Student: The target is a PIN domain-containing protein from unclassified Theionarchaea.

Target sequence: MASSSSPVLIDTNFVLSCYRFKIPLDEIHQVVEEKHHIMVPENVLAELRNLHLTGSDREGQTVMLLILEKYPTMPLKGPVDRSLLDYAADHPCIICTNDRILRGALKKMGTRVIMVRAQSHLVLD

Starting minibinder: QQEEEESEEEREERRRRKRRVLEKLMRLLKRLEKEEKKGKSDLKDLIRLVKFYIRSLKRELAQ

Predicted complex (target, then binder):
Amino acid sequence: MASSSSPVLIDTNFVLSCYRFKIPLDEIHQVVEEKHHIMVPENVLAELRNLHLTGSDREGQTVMLLILEKYPTMPLKGPVDRSLLDYAADHPCIICTNDRILRGALKKMGTRVIMVRAQSHLVLD
Amino acid sequence: QQEEEESEEEREERRRRKRRVLEKLMRLLKRLEKEEKKGKSDLKDLIRLVKFYIRSLKRELAQ
């Protein structure tokens, strides 16, 4: 039993992958067994808002931005990848990302990562 | 030092946030279904995803 909850931080490419493959973000709760809470970095929200998408992707952008409103935000600034690495270096956390380079760097630091596997479901590695 | 439990205020704020998102998703679903009836393609999976989130939020709010 723990009195604190592990933050699970979501990056932009993970949100887009979940939309693309229609994987509900709530599946994060199925792969994290310890007490945790999802947080959305403010720079990730800014990046997602600024993407220039068209057609059904634009509607997906609208849906995902709306879904993210239900989660608390975290005041990270600057380039998303760097901000996530800097945060993870100083704080226990879980990072959701499909970016191969970011995932590799996080793994070297011992930070666990959630990613989309097989275009169908989430895994915690 | 101190053990923290979520305060009643924090819990209520989370519930308010979820209600607002639920209301917005329900309005969005109506718009998406209207656009699908007008012949816009490729909305089936998005509508299914939005319906999933609506059901999930309703369950969370019923607790």

Tutor: All structures and changes in binding discussed here are computed predictions, unconfirmed by measurement.

Student: What does the first step, Val21Ala, Arg48Glu and Phe52Tyr in the binder, do?

Tutor: It ranks lower than the starting design. Val21, on the binder's first helix, rests against target Leu66, Glu69 and Lys70, whereas the smaller alanine only grazes the first two. On the second helix, position 48 has no lasting contact either way, and Tyr52 keeps phenylalanine's contact with target Pro24. Lost packing at 21 is the likeliest cause, though it is not isolated.

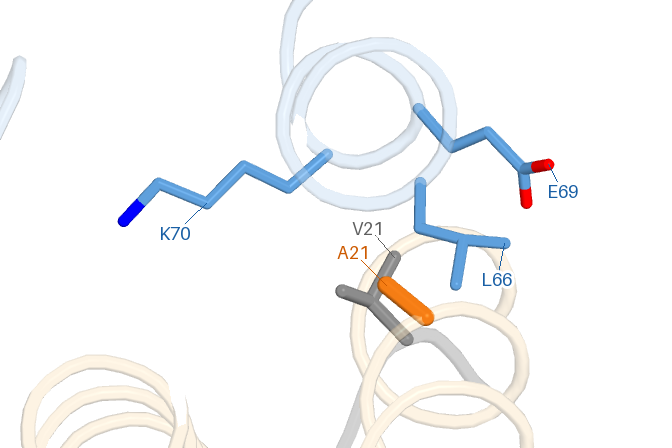
Binder Val21Ala beside target Leu66, Glu69 and Lys70, with the old side chain gray, the new one orange and target residues blue. In every panel, a dashed line is a polar contact in that particular model; only those that persist from model to model count as bonds in the text.

Student: How about Arg17Tyr with Leu49Arg?

Tutor: This also ranks lower. Tyr17, on the first helix, weakens arginine's contact with target Glu69 and Lys70. On the second helix, Leu49 lies against target Lys22 and Pro24. Arg49 hydrogen-bonds to the backbone of target Tyr19 but brings positive charge near Lys22, which may repel it. The binder shifts, and its Tyr53 leaves target Pro24.

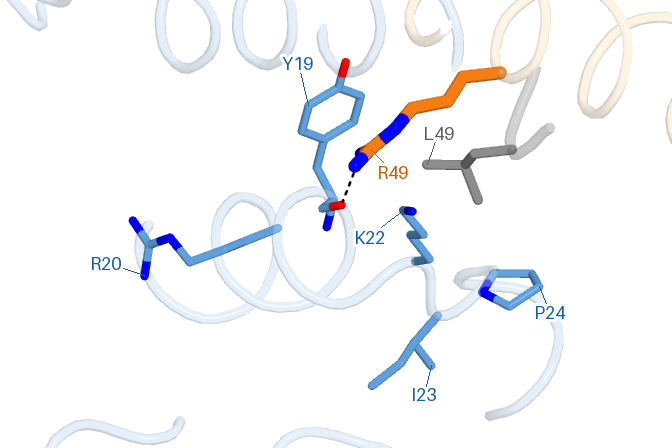
Binder Leu49Arg with target Tyr19, Lys22 and Pro24.

Student: And Lys24Gln, Lys40Glu and Leu46Phe?

Tutor: The result ranks lower. Binder Lys24 and the loop residue Lys40 form salt bridges with target Glu69 and Glu59 respectively, and both bridges vanish. Phe46 trades leucine's contacts with target Tyr19, Glu59 and Val63 for Ser56. Either charge pairing or packing could account for the drop.

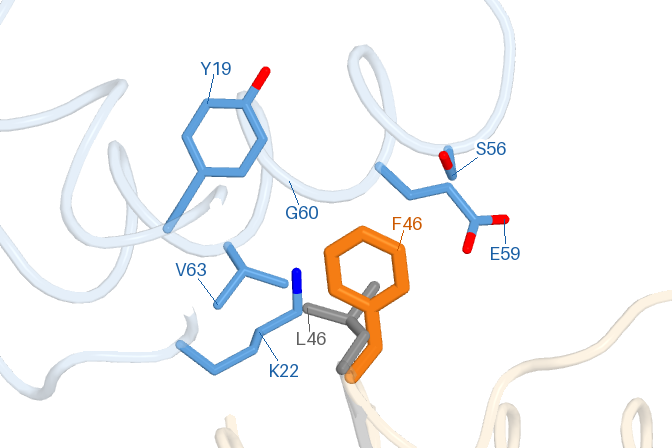
Binder Leu46Phe with target Tyr19, Ser56, Glu59 and Val63.

Student: What happens with Gln2Pro and Lys18Glu?

Tutor: The pair ranks higher and becomes the running best, so both mutations carry forward. Neither original residue holds a lasting contact. Pro2, in the binder's opening loop, merely brushes target Ser3, and Glu18, on the first helix, stays free of the target. These contacts do not explain the gain.

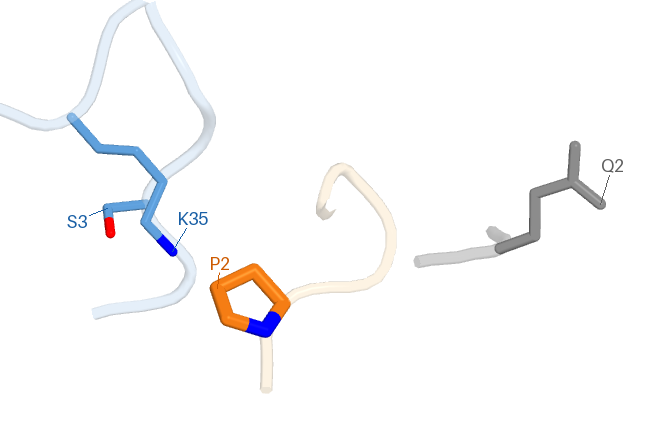
Binder Gln2Pro near target Ser3 and Lys35, with the old binder laid onto the new pose.

Student: Next come Leu49Met and Val50Thr.

Tutor: They rank lower than the running best. Met49 keeps target Lys22 but gives up Pro24. Val50 has no stable contact in the running best, and the more polar threonine only skims target Val63. Binder Phe52 also loses its contact with target Asp26. Thinner packing may be responsible, but the mutations cannot be separated.

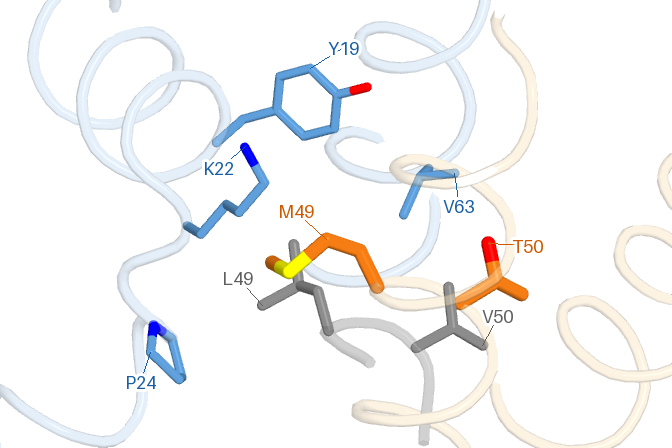
Binder Leu49Met and Val50Thr with target Tyr19, Lys22, Pro24 and Val63.

Student: What about Arg17Lys, Leu25Asp and Phe52Val?

Tutor: That ranks far lower, and no reliable bound structure is predicted. In the running best, Arg17 hydrogen-bonds to the backbone of target Lys70 and touches Pro72, while Phe52 covers target Pro24 and Asp26. Binder Leu25, on the first helix, sits against target Leu66 and Ile67. Burying aspartate against those hydrocarbon side chains would be costly, making it a plausible culprit.

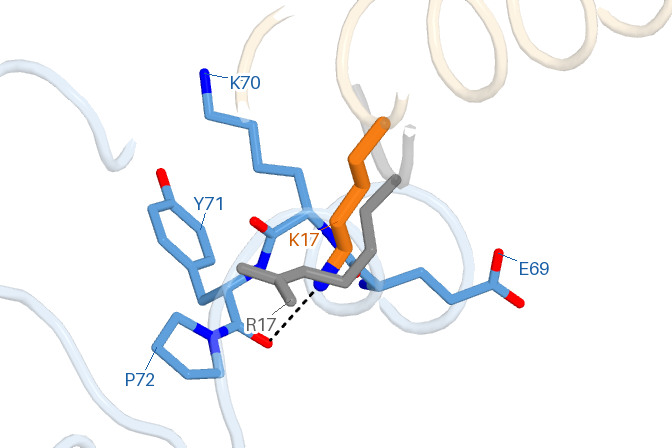
Binder Arg17Lys with target Glu69, Lys70, Tyr71 and Pro72.

Student: How do Glu18Asp, Val21Ile and Leu25Gln fare?

Tutor: They rank far lower too, with no dependable placement on the target. Binder Glu18 has no lasting contact to lose, and isoleucine keeps position 21 hydrophobic, though it could crowd target Leu66. I suspect the polar glutamine, replacing leucine against target Leu66 and Ile67.

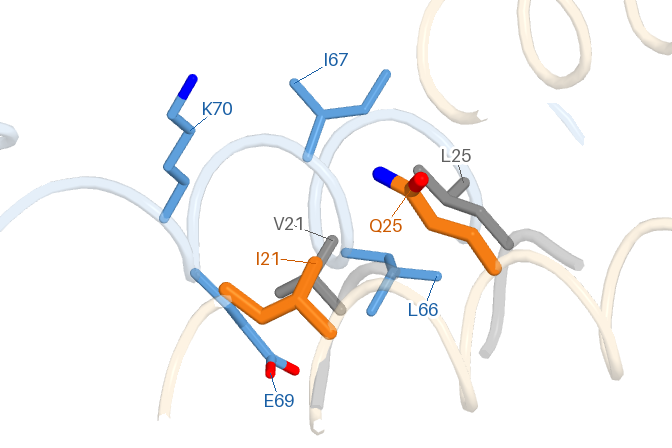
Binder Val21Ile and Leu25Gln with target Leu66, Ile67, Glu69 and Lys70.

Student: Suppose we take Leu25Lys, Leu46Met and Leu49Gln.

Tutor: The design ranks far lower, and its bound position is uncertain. The original leucines meet the target at Leu66 and Ile67, at Glu59, and at Lys22 and Pro24, respectively. Lysine and glutamine put charged or polar groups where leucine supplied nonpolar packing, which probably matters more than the conservative methionine.

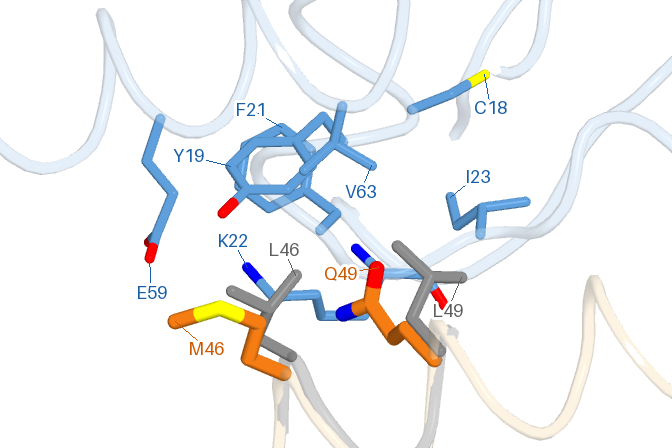
Binder Leu46Met and Leu49Gln, laid onto the earlier design's pose, with target Tyr19, Lys22, Glu59 and Val63.

Student: And Arg17Ile, Leu25Tyr and Phe52Pro?

Tutor: Far lower in rank, again without a trustworthy complex. Isoleucine cannot make the side-chain hydrogen bond that binder Arg17 gives target Lys70. Tyrosine may be too bulky for leucine's place against target Leu66 and Ile67. Proline removes the ring lying on target Pro24 and could bend the second helix. Any of these might suffice.

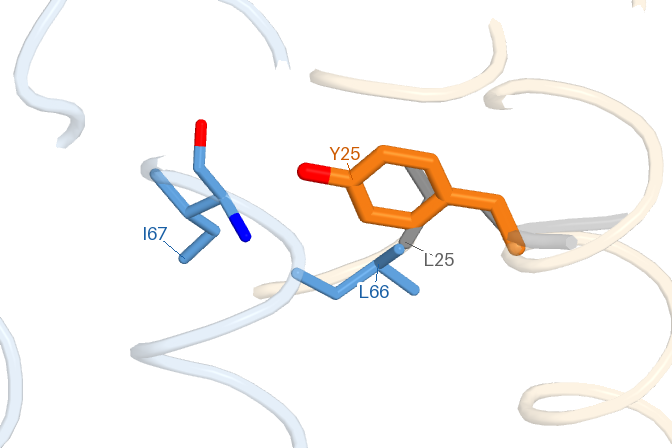
Binder Leu25Tyr beside target Leu66 and Ile67.

Student: What follows from Leu46Ala and Leu49Pro?

Tutor: The variant ranks far lower. Ala46 loses target Glu59 and only grazes Tyr19 and Val63, while Pro49 lets go of target Lys22 and Pro24. Binder Arg17 loses its hydrogen bond, and binder Leu25 leaves target Ile67. A new salt bridge from binder Asp45 to target Lys22 does not rescue it. Smaller side chains and a helix-disrupting proline probably both hurt.

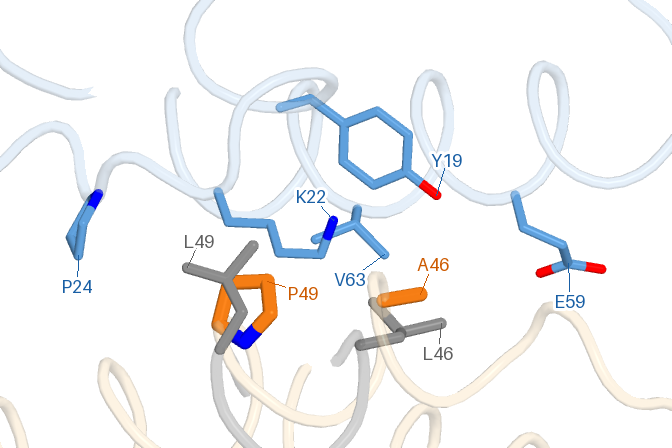
Binder Leu46Ala and Leu49Pro with target Tyr19, Lys22, Pro24, Glu59 and Val63.

Student: How about Arg17Phe, Arg20His and Leu57Glu?

Tutor: These rank far lower, yielding no convincing bound arrangement. Binder Arg20 only brushes target Glu69, but Arg17 and Leu57 both meet target Lys70, from different helices. Phenylalanine cannot supply arginine's hydrogen bond, and glutamate replaces nonpolar packing with charge. Although glutamate can pair with lysine, that does not save this combination.

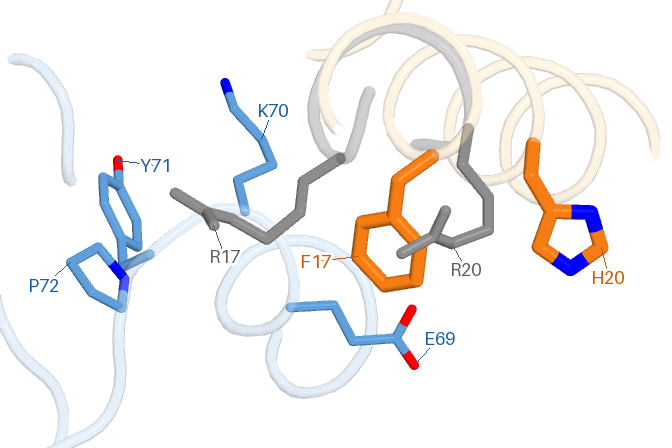
Binder Arg17Phe and Arg20His with target Glu69, Lys70, Tyr71 and Pro72.

Student: What do Leu49Phe and Phe52Tyr give?

Tutor: They rank about level with the running best, which stays unchanged. Phe49 retains target Lys22 and Pro24 and extends to Tyr19, Ile23 and Met64. Tyr52 keeps target Pro24 but loses Asp26, while binder Leu25 leaves target Ile67 and binder Asp45 leaves target Lys22. The ring seems to fit at 49, with its gains perhaps offset elsewhere.

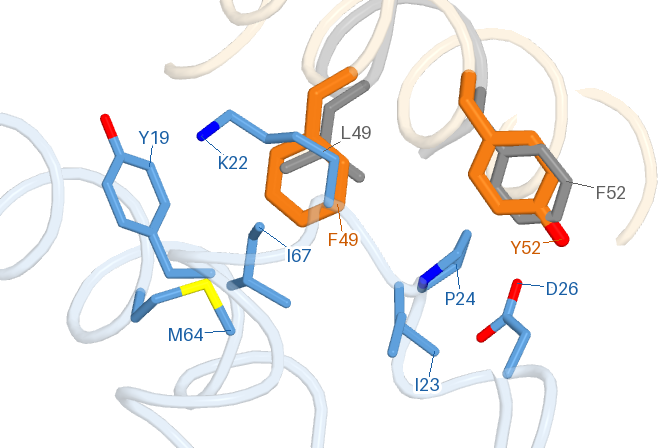
Binder Leu49Phe and Phe52Tyr with target Tyr19, Lys22, Ile23, Pro24, Asp26 and Met64.

Student: Then Glu18Asp with Leu49Val?

Tutor: That one ranks lower. Asp18 gains only a glancing contact with target Lys70. Val49 touches target Tyr19 in place of Lys22 and Pro24, and binder Phe52 loses target Asp26. Valine is shorter than leucine, and both new residues favor helices less than the old ones, which could contribute.

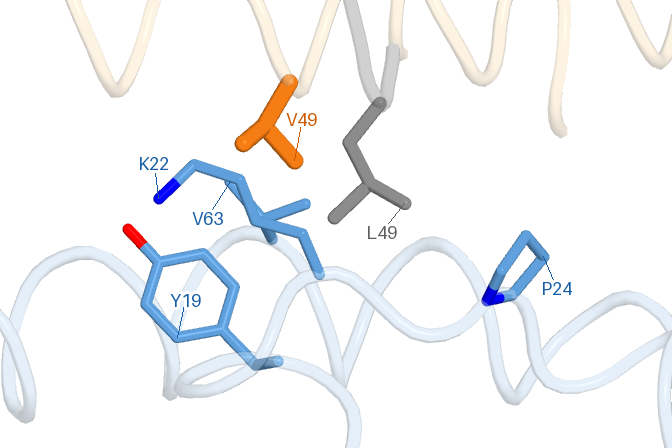
Binder Leu49Val with target Tyr19, Lys22, Pro24 and Val63.

Student: Where do Pro2Val, Lys24Ile and Leu49Glu land?

Tutor: They rank far lower, and the binder cannot be placed reliably. Pro2 has little contact to lose, but isoleucine cannot keep the salt bridge from binder Lys24 to target Glu69. Glu49 puts charge where leucine meets target Pro24. Despite the neighboring Lys22, this site appears to prefer nonpolar side chains.

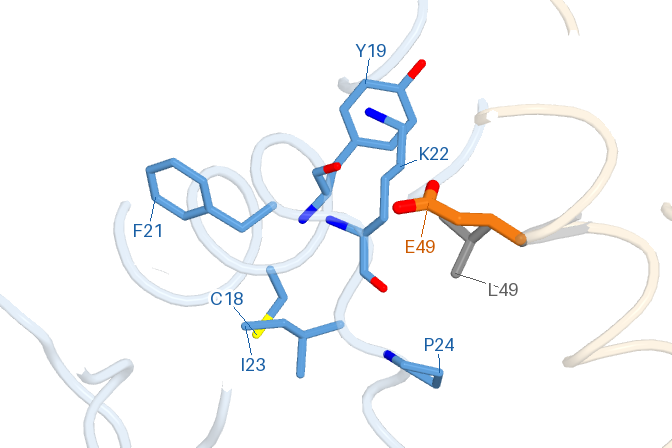
Binder Leu49Glu, laid onto the earlier design's pose, with target Tyr19, Lys22 and Pro24.

Student: And Ser41Lys with Leu49Met?

Tutor: The combination ranks lower. Binder loop position 41 has no lasting contact before or after. Met49 again keeps target Lys22 and loses Pro24. Binder Asp45 gains a salt bridge to target Lys22, but Arg17 loses its hydrogen bond to target Lys70 and Phe52 leaves target Asp26. Those losses may outweigh the bridge.

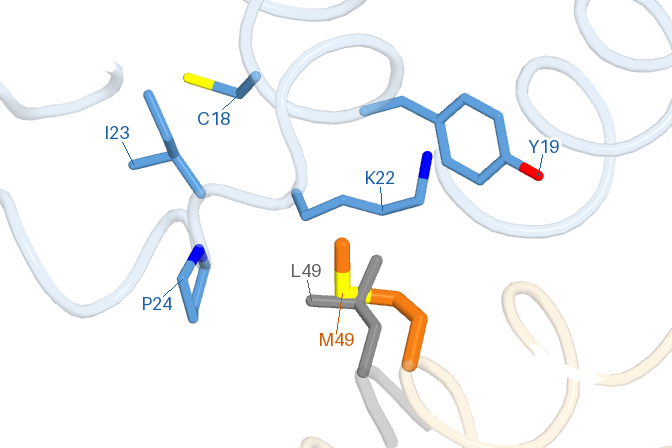
Binder Leu49Met with target Tyr19, Lys22, Ile23 and Pro24.

Student: What about Arg17Leu, Leu28His and Tyr53Ala?

Tutor: This step ranks far lower. Binder Tyr53 spans target Pro24 and Ile67 and hydrogen-bonds to the backbone of target Leu25, whereas alanine keeps only Ile67. Leu17 touches target Lys70 without arginine's hydrogen bond. His28 exchanges a faint contact with target Val63 for Thr62 and Leu66. Losing the ring and the backbone bonds is a likely explanation.

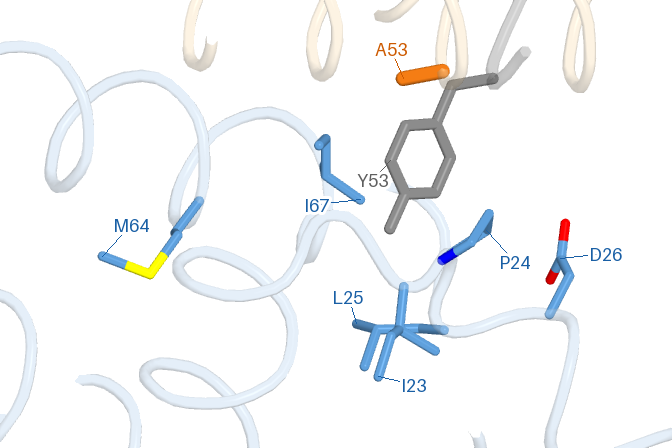
Binder Tyr53Ala with target Pro24, Leu25, Asp26 and Ile67.

Student: How do Glu35Lys, Leu49Met and Ser56Thr compare?

Tutor: They rank higher, and all three enter the running best. Binder Glu35, on the first helix, has no lasting contact, but lysine there forms a salt bridge with target Glu59. Binder Leu32 now meets Glu59 too, and binder Asp45 pairs with target Lys22. Met49 moves from target Lys22 and Pro24 to Tyr19, and Thr56 loses serine's hydrogen bond to target Asp26.

Student: Does methionine deserve the credit?

Tutor: Not on this evidence, since it also appears in two lower-ranking designs. The charge reversal at 35 is the more appealing explanation, but no variant tests it alone.

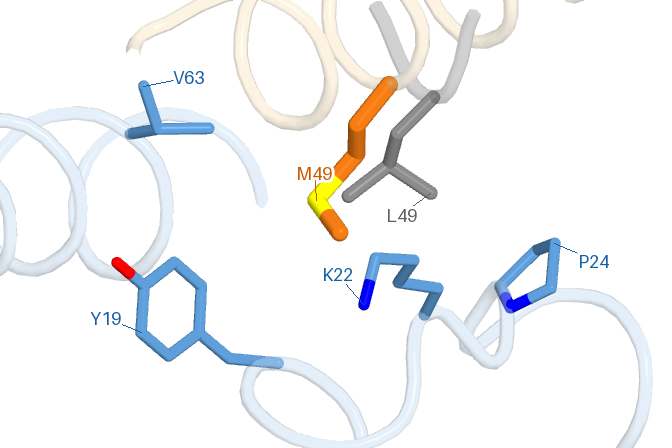
Binder Leu49Met with target Tyr19, Lys22, Pro24 and Val63.

Student: What happens with Leu43Glu and Tyr53Phe?

Tutor: The ranking is essentially unchanged, and neither is kept. Glu43, in the binder's connecting loop, drops leucine's contact with target Ser56. Phe53 loses target Pro24 and the hydrogen bond to target Leu25, but keeps Ile67 and gains Tyr19 and Val63. The binder shifts, and its Arg17 bonds to the backbone of target Tyr71 instead of Lys70. The ring at 53 may therefore matter more than its hydroxyl.

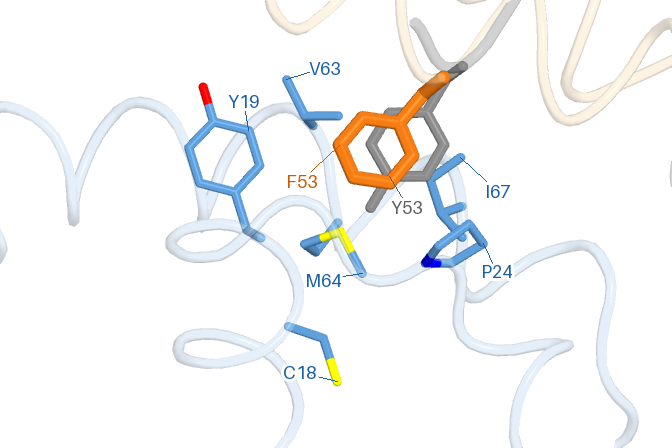
Binder Tyr53Phe with target Tyr19, Pro24, Val63 and Ile67, with the old binder laid onto the new pose.

Student: Which design is best overall?

Tutor: The one carrying Gln2Pro, Lys18Glu, Glu35Lys, Leu49Met and Ser56Thr. It ranks higher than the start, and its interface is predicted with confidence.

Final sequence: QPEEEESEEEREERRRRERRVLEKLMRLLKRLEKKEKKGKSDLKDLIRMVKFYIRTLKRELAQ

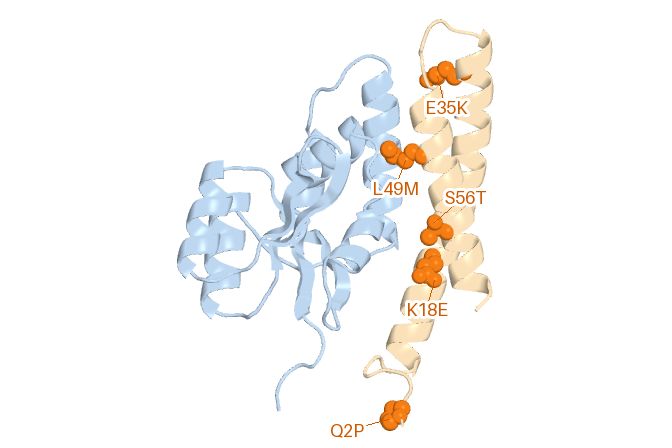
The whole final complex, with the target pale blue, the binder pale orange and side chains that differ from the start as orange spheres.

Student: So what does this target want from a binder?

Tutor: The predictions favor a hydrophobic center on both helices, though every step combines mutations, so individual preferences remain inferences. On the first helix, binder Val21, Leu25 and Leu28 cover the target helix bearing Val63, Leu66 and Ile67. Every design replacing binder Leu25 ranks far lower. On the second, they favor leucine at 46 near target Glu59 and Val63, a sizeable nonpolar residue at 49 near target Tyr19, Lys22 and Pro24, and aromatic rings at 52 and 53.

Around that center, they favor Arg17 bonding to the target backbone, Leu57 against target Lys70, and complementary charges: binder Lys24 with target Glu69, binder Lys35 with target Glu59, and binder Asp45 with target Lys22. They argue against polar or charged residues at 25 and 49, alanine at 21, 46 or 53, and proline within the second helix.